Mutating a nanobody against a hemerythrin domain protein

The target is a hemerythrin HHE cation binding domain protein from Chrysiogenaceae. The site lies on its helices, where charged and hydrophobic side chains mix.

Target sequence: MALIQELIHDHKELFCLLDEVRQLGVGNETGRQKLMGAKKALLAHLEKEDRHLYPKLEQASRQDPRLGKIYSSFASEMDEISRFAVAFFEHPWEEKNRLDFARDFGKLYATLRQRISREESILYREFEKLST

Starting nanobody: QVQLQESGGGLVQAGGSLRLSCAASERISVFIGMGWFRQAPGREREFLAQIRLDVPSTYYAESVKDRTTISRDNAKNTVYLEMNNLNADDTGIYFCAAKEGFGGRRAEFYRYWGQGTQVTVSS

The two are predicted to dock like this:
Amino acid sequence: MALIQELIHDHKELFCLLDEVRQLGVGNETGRQKLMGAKKALLAHLEKEDRHLYPKLEQASRQDPRLGKIYSSFASEMDEISRFAVAFFEHPWEEKNRLDFARDFGKLYATLRQRISREESILYREFEKLST
Amino acid sequence: QVQLQESGGGLVQAGGSLRLSCAASERISVFIGMGWFRQAPGREREFLAQIRLDVPSTYYAESVKDRTTISRDNAKNTVYLEMNNLNADDTGIYFCAAKEGFGGRRAEFYRYWGQGTQVTVSS
């Protein structure tokens, strides 16, 4: 399976897990276990990008200022988003803080969806151009 | 608030080895990754190695991967760099650095830096 196809598949699996977490909530062990599964899926996906996607884009950007602007913007944004996501998943969510969970989960969900849309429509397409 | 302190630098004979330590003031599990850079006189800071702290994953610069090992000891909040078969080109200041997010291995994405430790390789 080509890298980009894998990455898009990862996005779909992540949101399936996140949708299950939203339905289950964190007031029960099943929901908290599913949340940990979503964390693992996100981190594995981000590691795949850091290992296989960003190094090639960075190398190509050295000779292409247009790509350089795109790469730098997406990289800086991912640094910010991933720090927020890690902090969110590390929080000890329980029934007593379910309202705060719902608020922060909603922010994370919306942020990731917007980021993923831009990755698939812009960043991944630029990467595929390098494979020719 | 996060502080990194390198140790283990000094004078080393050509063909020898170095082992550097980087102690962190907080649990290293709060970082997504820690890495080592070096800066030779008159040159730009160069990435050497990175270790992920949440998964068992390491990454090495191609130029040093055959003689370099990065490792960690979470109980001591310490990351290590071992490099063998040193030569004069390995002389420089070695920096430990840490990042909390993803987005690549460029120096600007490492938010925390140690002061550096000098390594000098003599013939």

Numbering runs sequentially along each chain, without an antibody scheme. All structures and binding changes here are computed, and none is confirmed by measurement.

At the start, the binder's CDR1 touches target V86, CDR2 meets target E47 and R51, and CDR3 covers a patch including target L43, L46, D50, A75 and R83. Each mutant is made from, and compared with, the best design so far, called the incumbent.

1. How is E100W/G103L predicted to bind compared with the incumbent? Far more weakly. In CDR3, E100 rests against target R83 and the G103 backbone hydrogen-bonds to target D50. The mutant cannot be placed reliably on the target, perhaps because the added bulk disturbs the loop's fit.

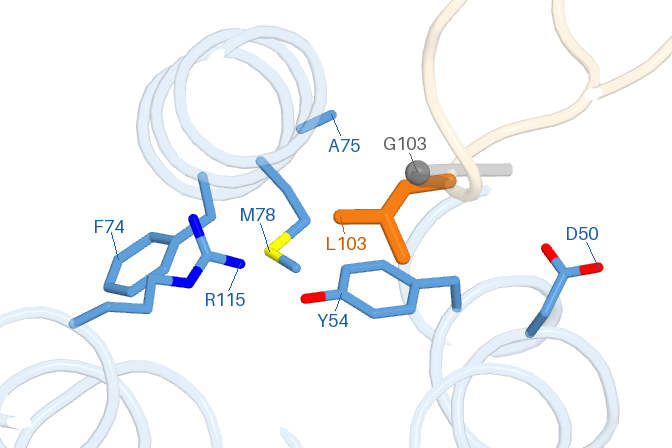
G103L near target D50, Y54 and M78, with the old side chain gray, the new one orange and target residues blue. Throughout, dashed lines are the polar contacts of just the one model drawn; a bond that most other predictions lack is treated as absent in the text.

2. Does F102Y/R106K make the binder stick better? No, predicted binding is worse. Y102 keeps F102's packing against target L43, L46 and S82 but loses D50. K106 still touches target Y71, trading E58 for a hydrogen bond to S72. Binder G103 and G104 lose their backbone bonds to D50, which may explain the decline.

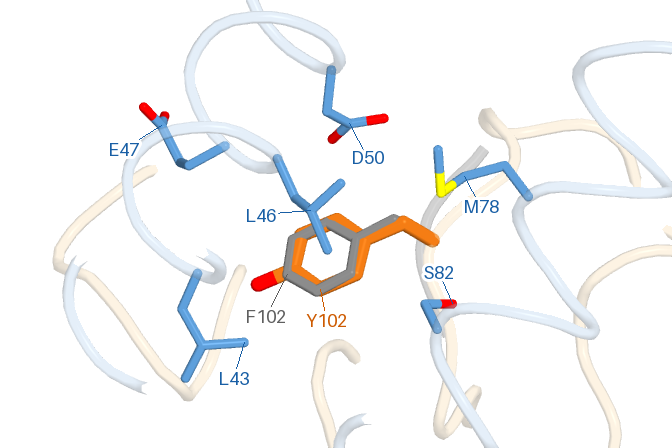
F102Y beside target L43, L46, D50 and S82.

3. Does G104H/F109W make a better binder? No, a far worse one in the model. The incumbent's G104 backbone bonds to target D50, while F109 lies on target A75 and S76. Both replacements are larger and might crowd these helices, but no dependable pose emerges to show it.

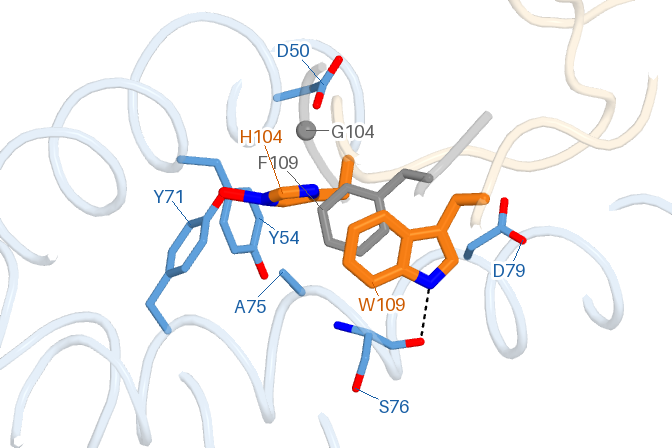
G104H and F109W near target D50, Y71, A75 and S76.

4. Should G103S/R105P be a priority to make? No, predicted binding falls sharply. Both original residues hydrogen-bond to target D50, and the mutant's placement is uncertain. Replacing glycine and adding proline each restrict the backbone, possibly excluding the shape CDR3 needs.

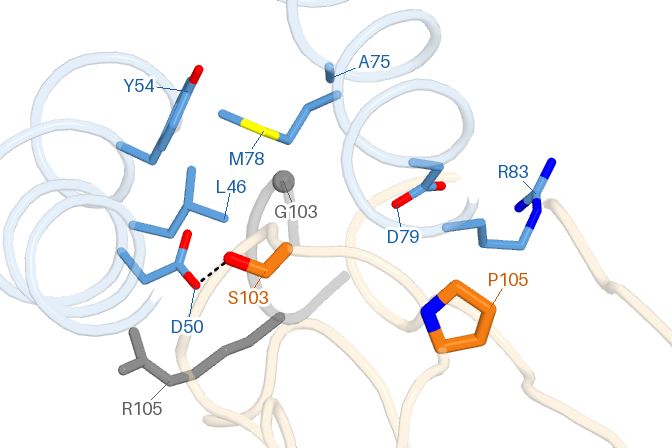
G103S and R105P near target D50, Y54 and M78.

5. Is Y59K/G103L a stronger or weaker binder than the incumbent? Much weaker, by prediction. Y59 in CDR2 only grazes target R51, whereas G103 bonds to target D50. As with the earlier mutant containing G103L, no reliable complex results, casting suspicion on the shared leucine without isolating it.

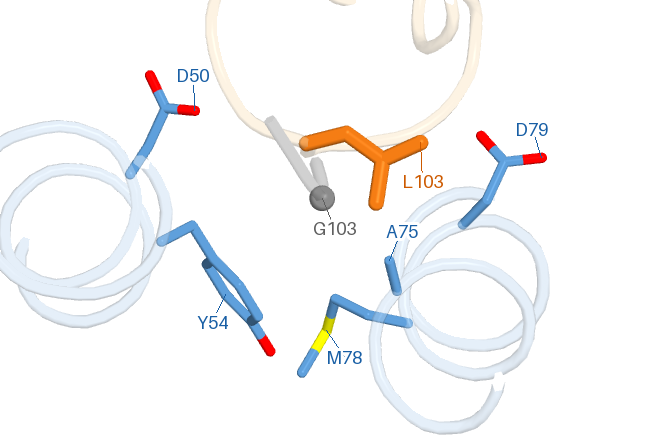
G103L near target D50, A75, M78 and D79.

6. How is R52Y/R111D expected to bind relative to the incumbent? Far more tightly, and it becomes the incumbent. In CDR2, R52's salt bridge to target E47 gives way to a tyrosine that lies against E47, D50 and R51 and hydrogen-bonds to D50. In CDR3, D111 turns a like-charge encounter with target R83 into a salt bridge. Binder R105 gains a salt bridge to D50, although G103 and G104 lose their bonds there. Either mutation, or both, could drive the gain.

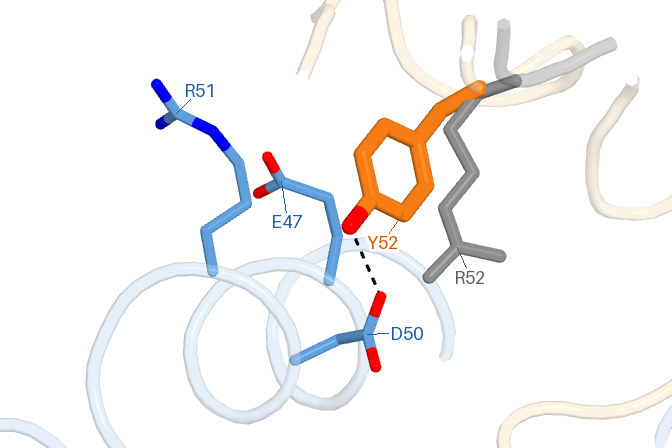
R52Y beside target E47, D50 and R51.

7. Does S57N/R105F help the binder stick to the target? Yes, predicted binding improves greatly, and both mutations carry forward. N57 in CDR2 keeps serine's hydrogen bond to target E47 but not the one to R51. F105 gives up arginine's salt bridge and hydrogen bond to target D50 while still packing there. Binder G103 and G104 regain their bonds to D50, suggesting a better seated loop.

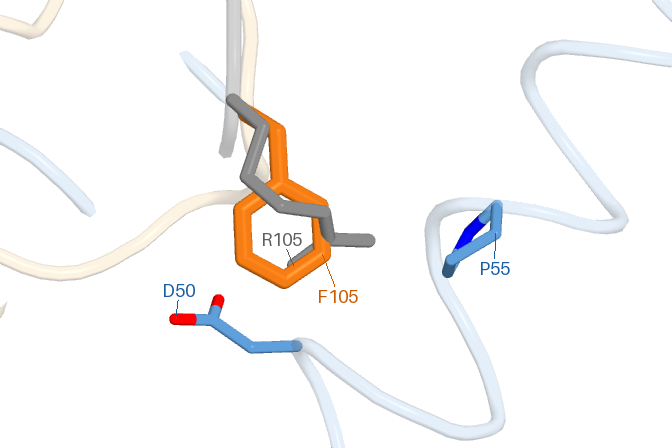
R105F beside target D50 and P55.

8. Does G103E/F109I make this a better binder? No, it is modelled as far worse, with no trustworthy pose. Glutamate brings negative charge to a position that bonds to acidic target D50. Isoleucine removes the ring lying across target A75, S76 and D79. Either change could be costly.

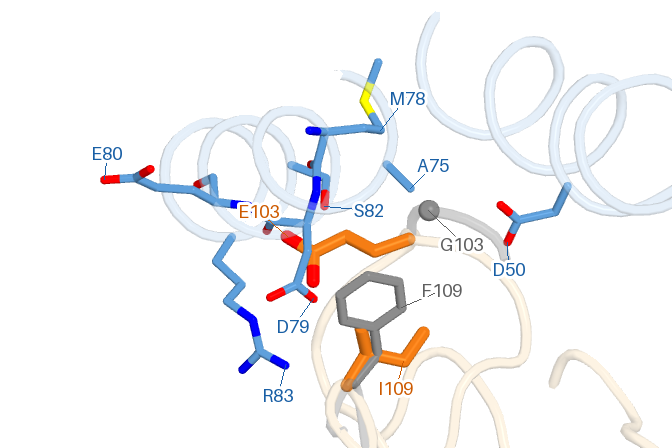
G103E and F109I, laid onto the earlier design's pose, near target D50, A75, D79 and R83.

9. Does F102L/F109L deserve priority? No, computed binding drops steeply. L102 keeps the backbone bonds to target D79 and S82 but exchanges contact with L43 for M78. L109 stays on target D79 and loses A75 and S76. The leucines seem to cover this surface less well than aromatic rings do.

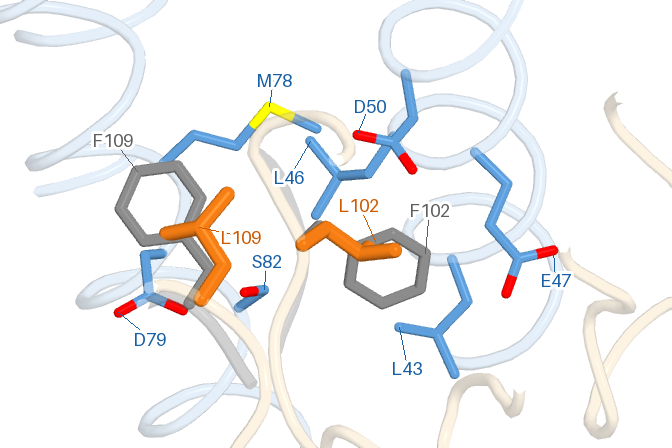
F102L and F109L near target L43, L46, M78 and D79.

10. Is K99R/E100N stronger or weaker than the incumbent? Stronger, in the prediction, so it takes over. In CDR3, K99's salt bridge to target D50 is lost, and R99 merely brushes D50 and D79. N100, like E100 before it, hardly reaches the target. The contacts do not explain the gain.

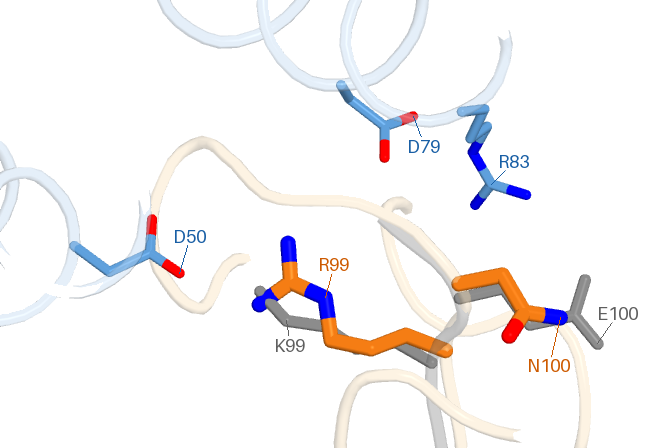
K99R and E100N near target D50, D79 and R83.

11. How does G101R/F109P compare with the incumbent? It is predicted to bind far more weakly. Where G101 makes only glancing contact, R101 presses on target D79 and R83, bringing two positive charges together. P109 loses phenylalanine's packing and its backbone bond to R83. Repulsion and lost coverage may both contribute.

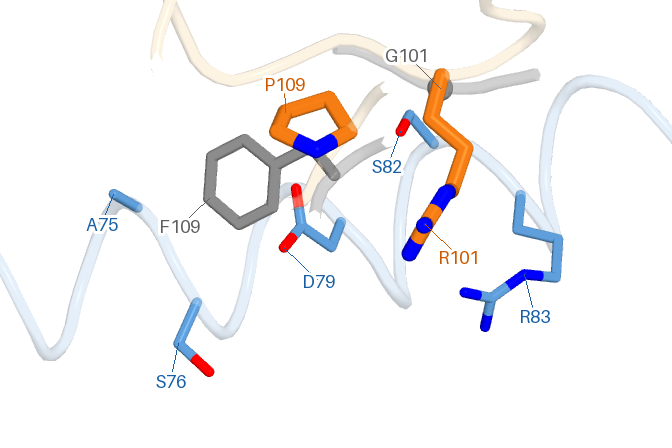
G101R and F109P near target A75, S76, D79 and R83.

12. Does Y59D/F102N make the binder hold on better? No, modelled binding is much worse, and the pose is unresolved. The incumbent's Y59 rests on target R51 and P55, and F102 nestles against target L43, L46 and their neighbors. Small polar side chains probably cannot replace these broad rings.

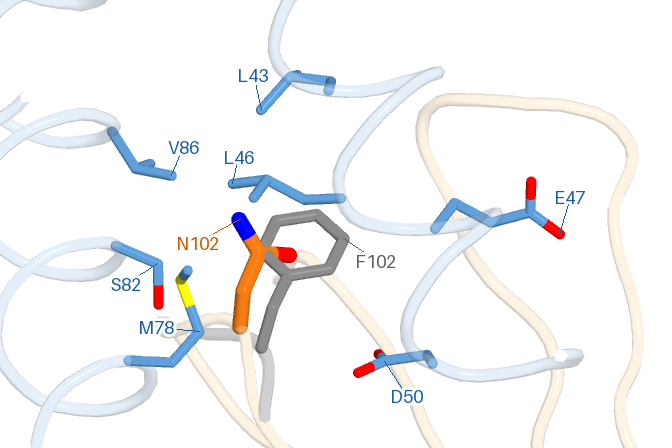
F102N, laid onto the earlier design's pose, near target L43, L46 and S82.

13. Is Y52L/G103K a better binder? No, it is expected to be far worse. Leucine lacks the hydroxyl with which Y52 can bond to target D50, and G103 also bonds to that aspartate. Although lysine offers a complementary charge, no credible pose appears, so room or backbone shape may matter more.

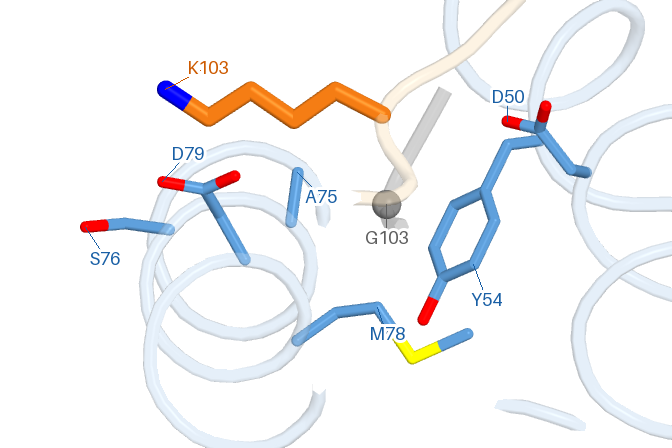
G103K near target D50, Y54, M78 and D79.

14. Should G101S/G104K be made ahead of the incumbent? No, predicted binding falls. S101 adds packing and a hydrogen bond to target D79, and K104 touches target Y71 and A75 in place of glycine's bond to D50. However, binder F102 loses its backbone bond to D79, and F109 leaves A75 and S76. The new contacts apparently fail to compensate.

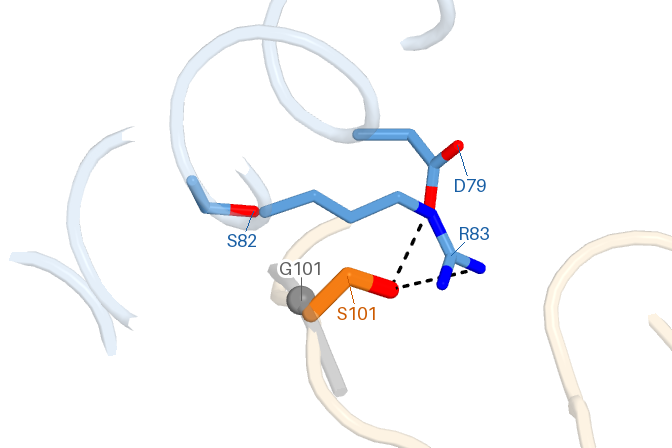
G101S beside target D79, S82 and R83.

15. Is D54N/Y59L stronger or weaker than the incumbent? Weaker, as computed. In CDR2, D54 skims target L43, while N54 has no lasting contact. L59 keeps tyrosine's contact with target R51 but loses P55, and binder Y52 slips off R51. This lost packing may outweigh new polar contacts, including binder R99's salt bridge to target D79.

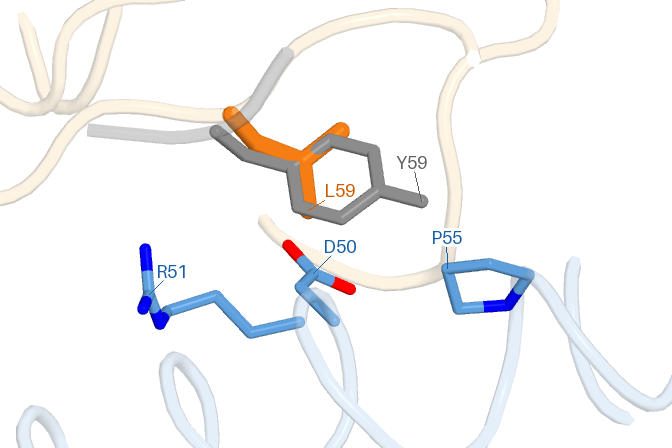
Y59L beside target D50, R51 and P55.

16. How is G101E/G104D predicted to bind compared with the incumbent? Far more weakly. Binder G101 sits near target D79, and G104 bonds to target D50, so both new carboxylates could meet like charges. With no reliable pose, that remains an inference.

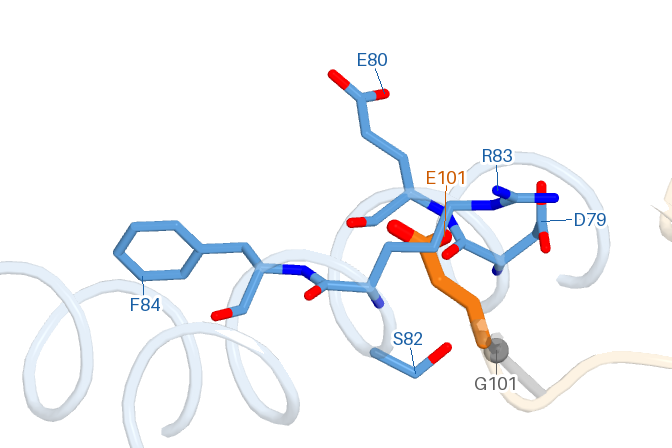
G101E, laid onto the earlier design's pose, near target D79, E80 and R83.

The best design overall carries R52Y/S57N/K99R/E100N/R105F/R111D and is predicted to bind far better than the starting nanobody.

Final sequence: QVQLQESGGGLVQAGGSLRLSCAASERISVFIGMGWFRQAPGREREFLAQIYLDVPNTYYAESVKDRTTISRDNAKNTVYLEMNNLNADDTGIYFCAARNGFGGFRAEFYDYWGQGTQVTVSS

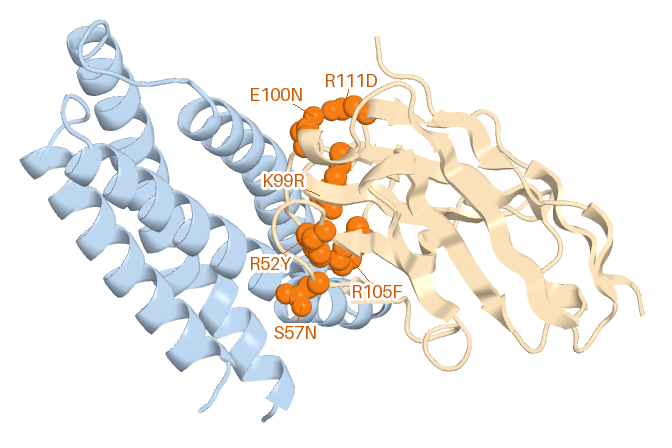
The final complex, with the target pale blue, the binder pale orange and side chains that differ from the start as orange spheres.

Against this target, the predictions favor aromatic packing around a compact CDR3. Binder F102 covers target L43 and L46 while its backbone bonds to D79 and S82. Binder F105 lies on target D50 and P55, and F109 spans target A75, S76 and D79. Glycines at binder positions 103 and 104 offer backbone bonds to D50, and an acidic residue at 111 complements target R83. In CDR2, the favored pattern is tyrosine at 52 and 59, both against target R51, with a small polar residue at 57 bonding to target E47.

Because the mutations come in pairs, individual effects remain uncertain. With that caution, the predictions favor keeping glycine at binder positions 101, 104 and especially 103, retaining the rings at 59, 102 and 109, and avoiding positive charge beside target R83 or negative charge beside target D50.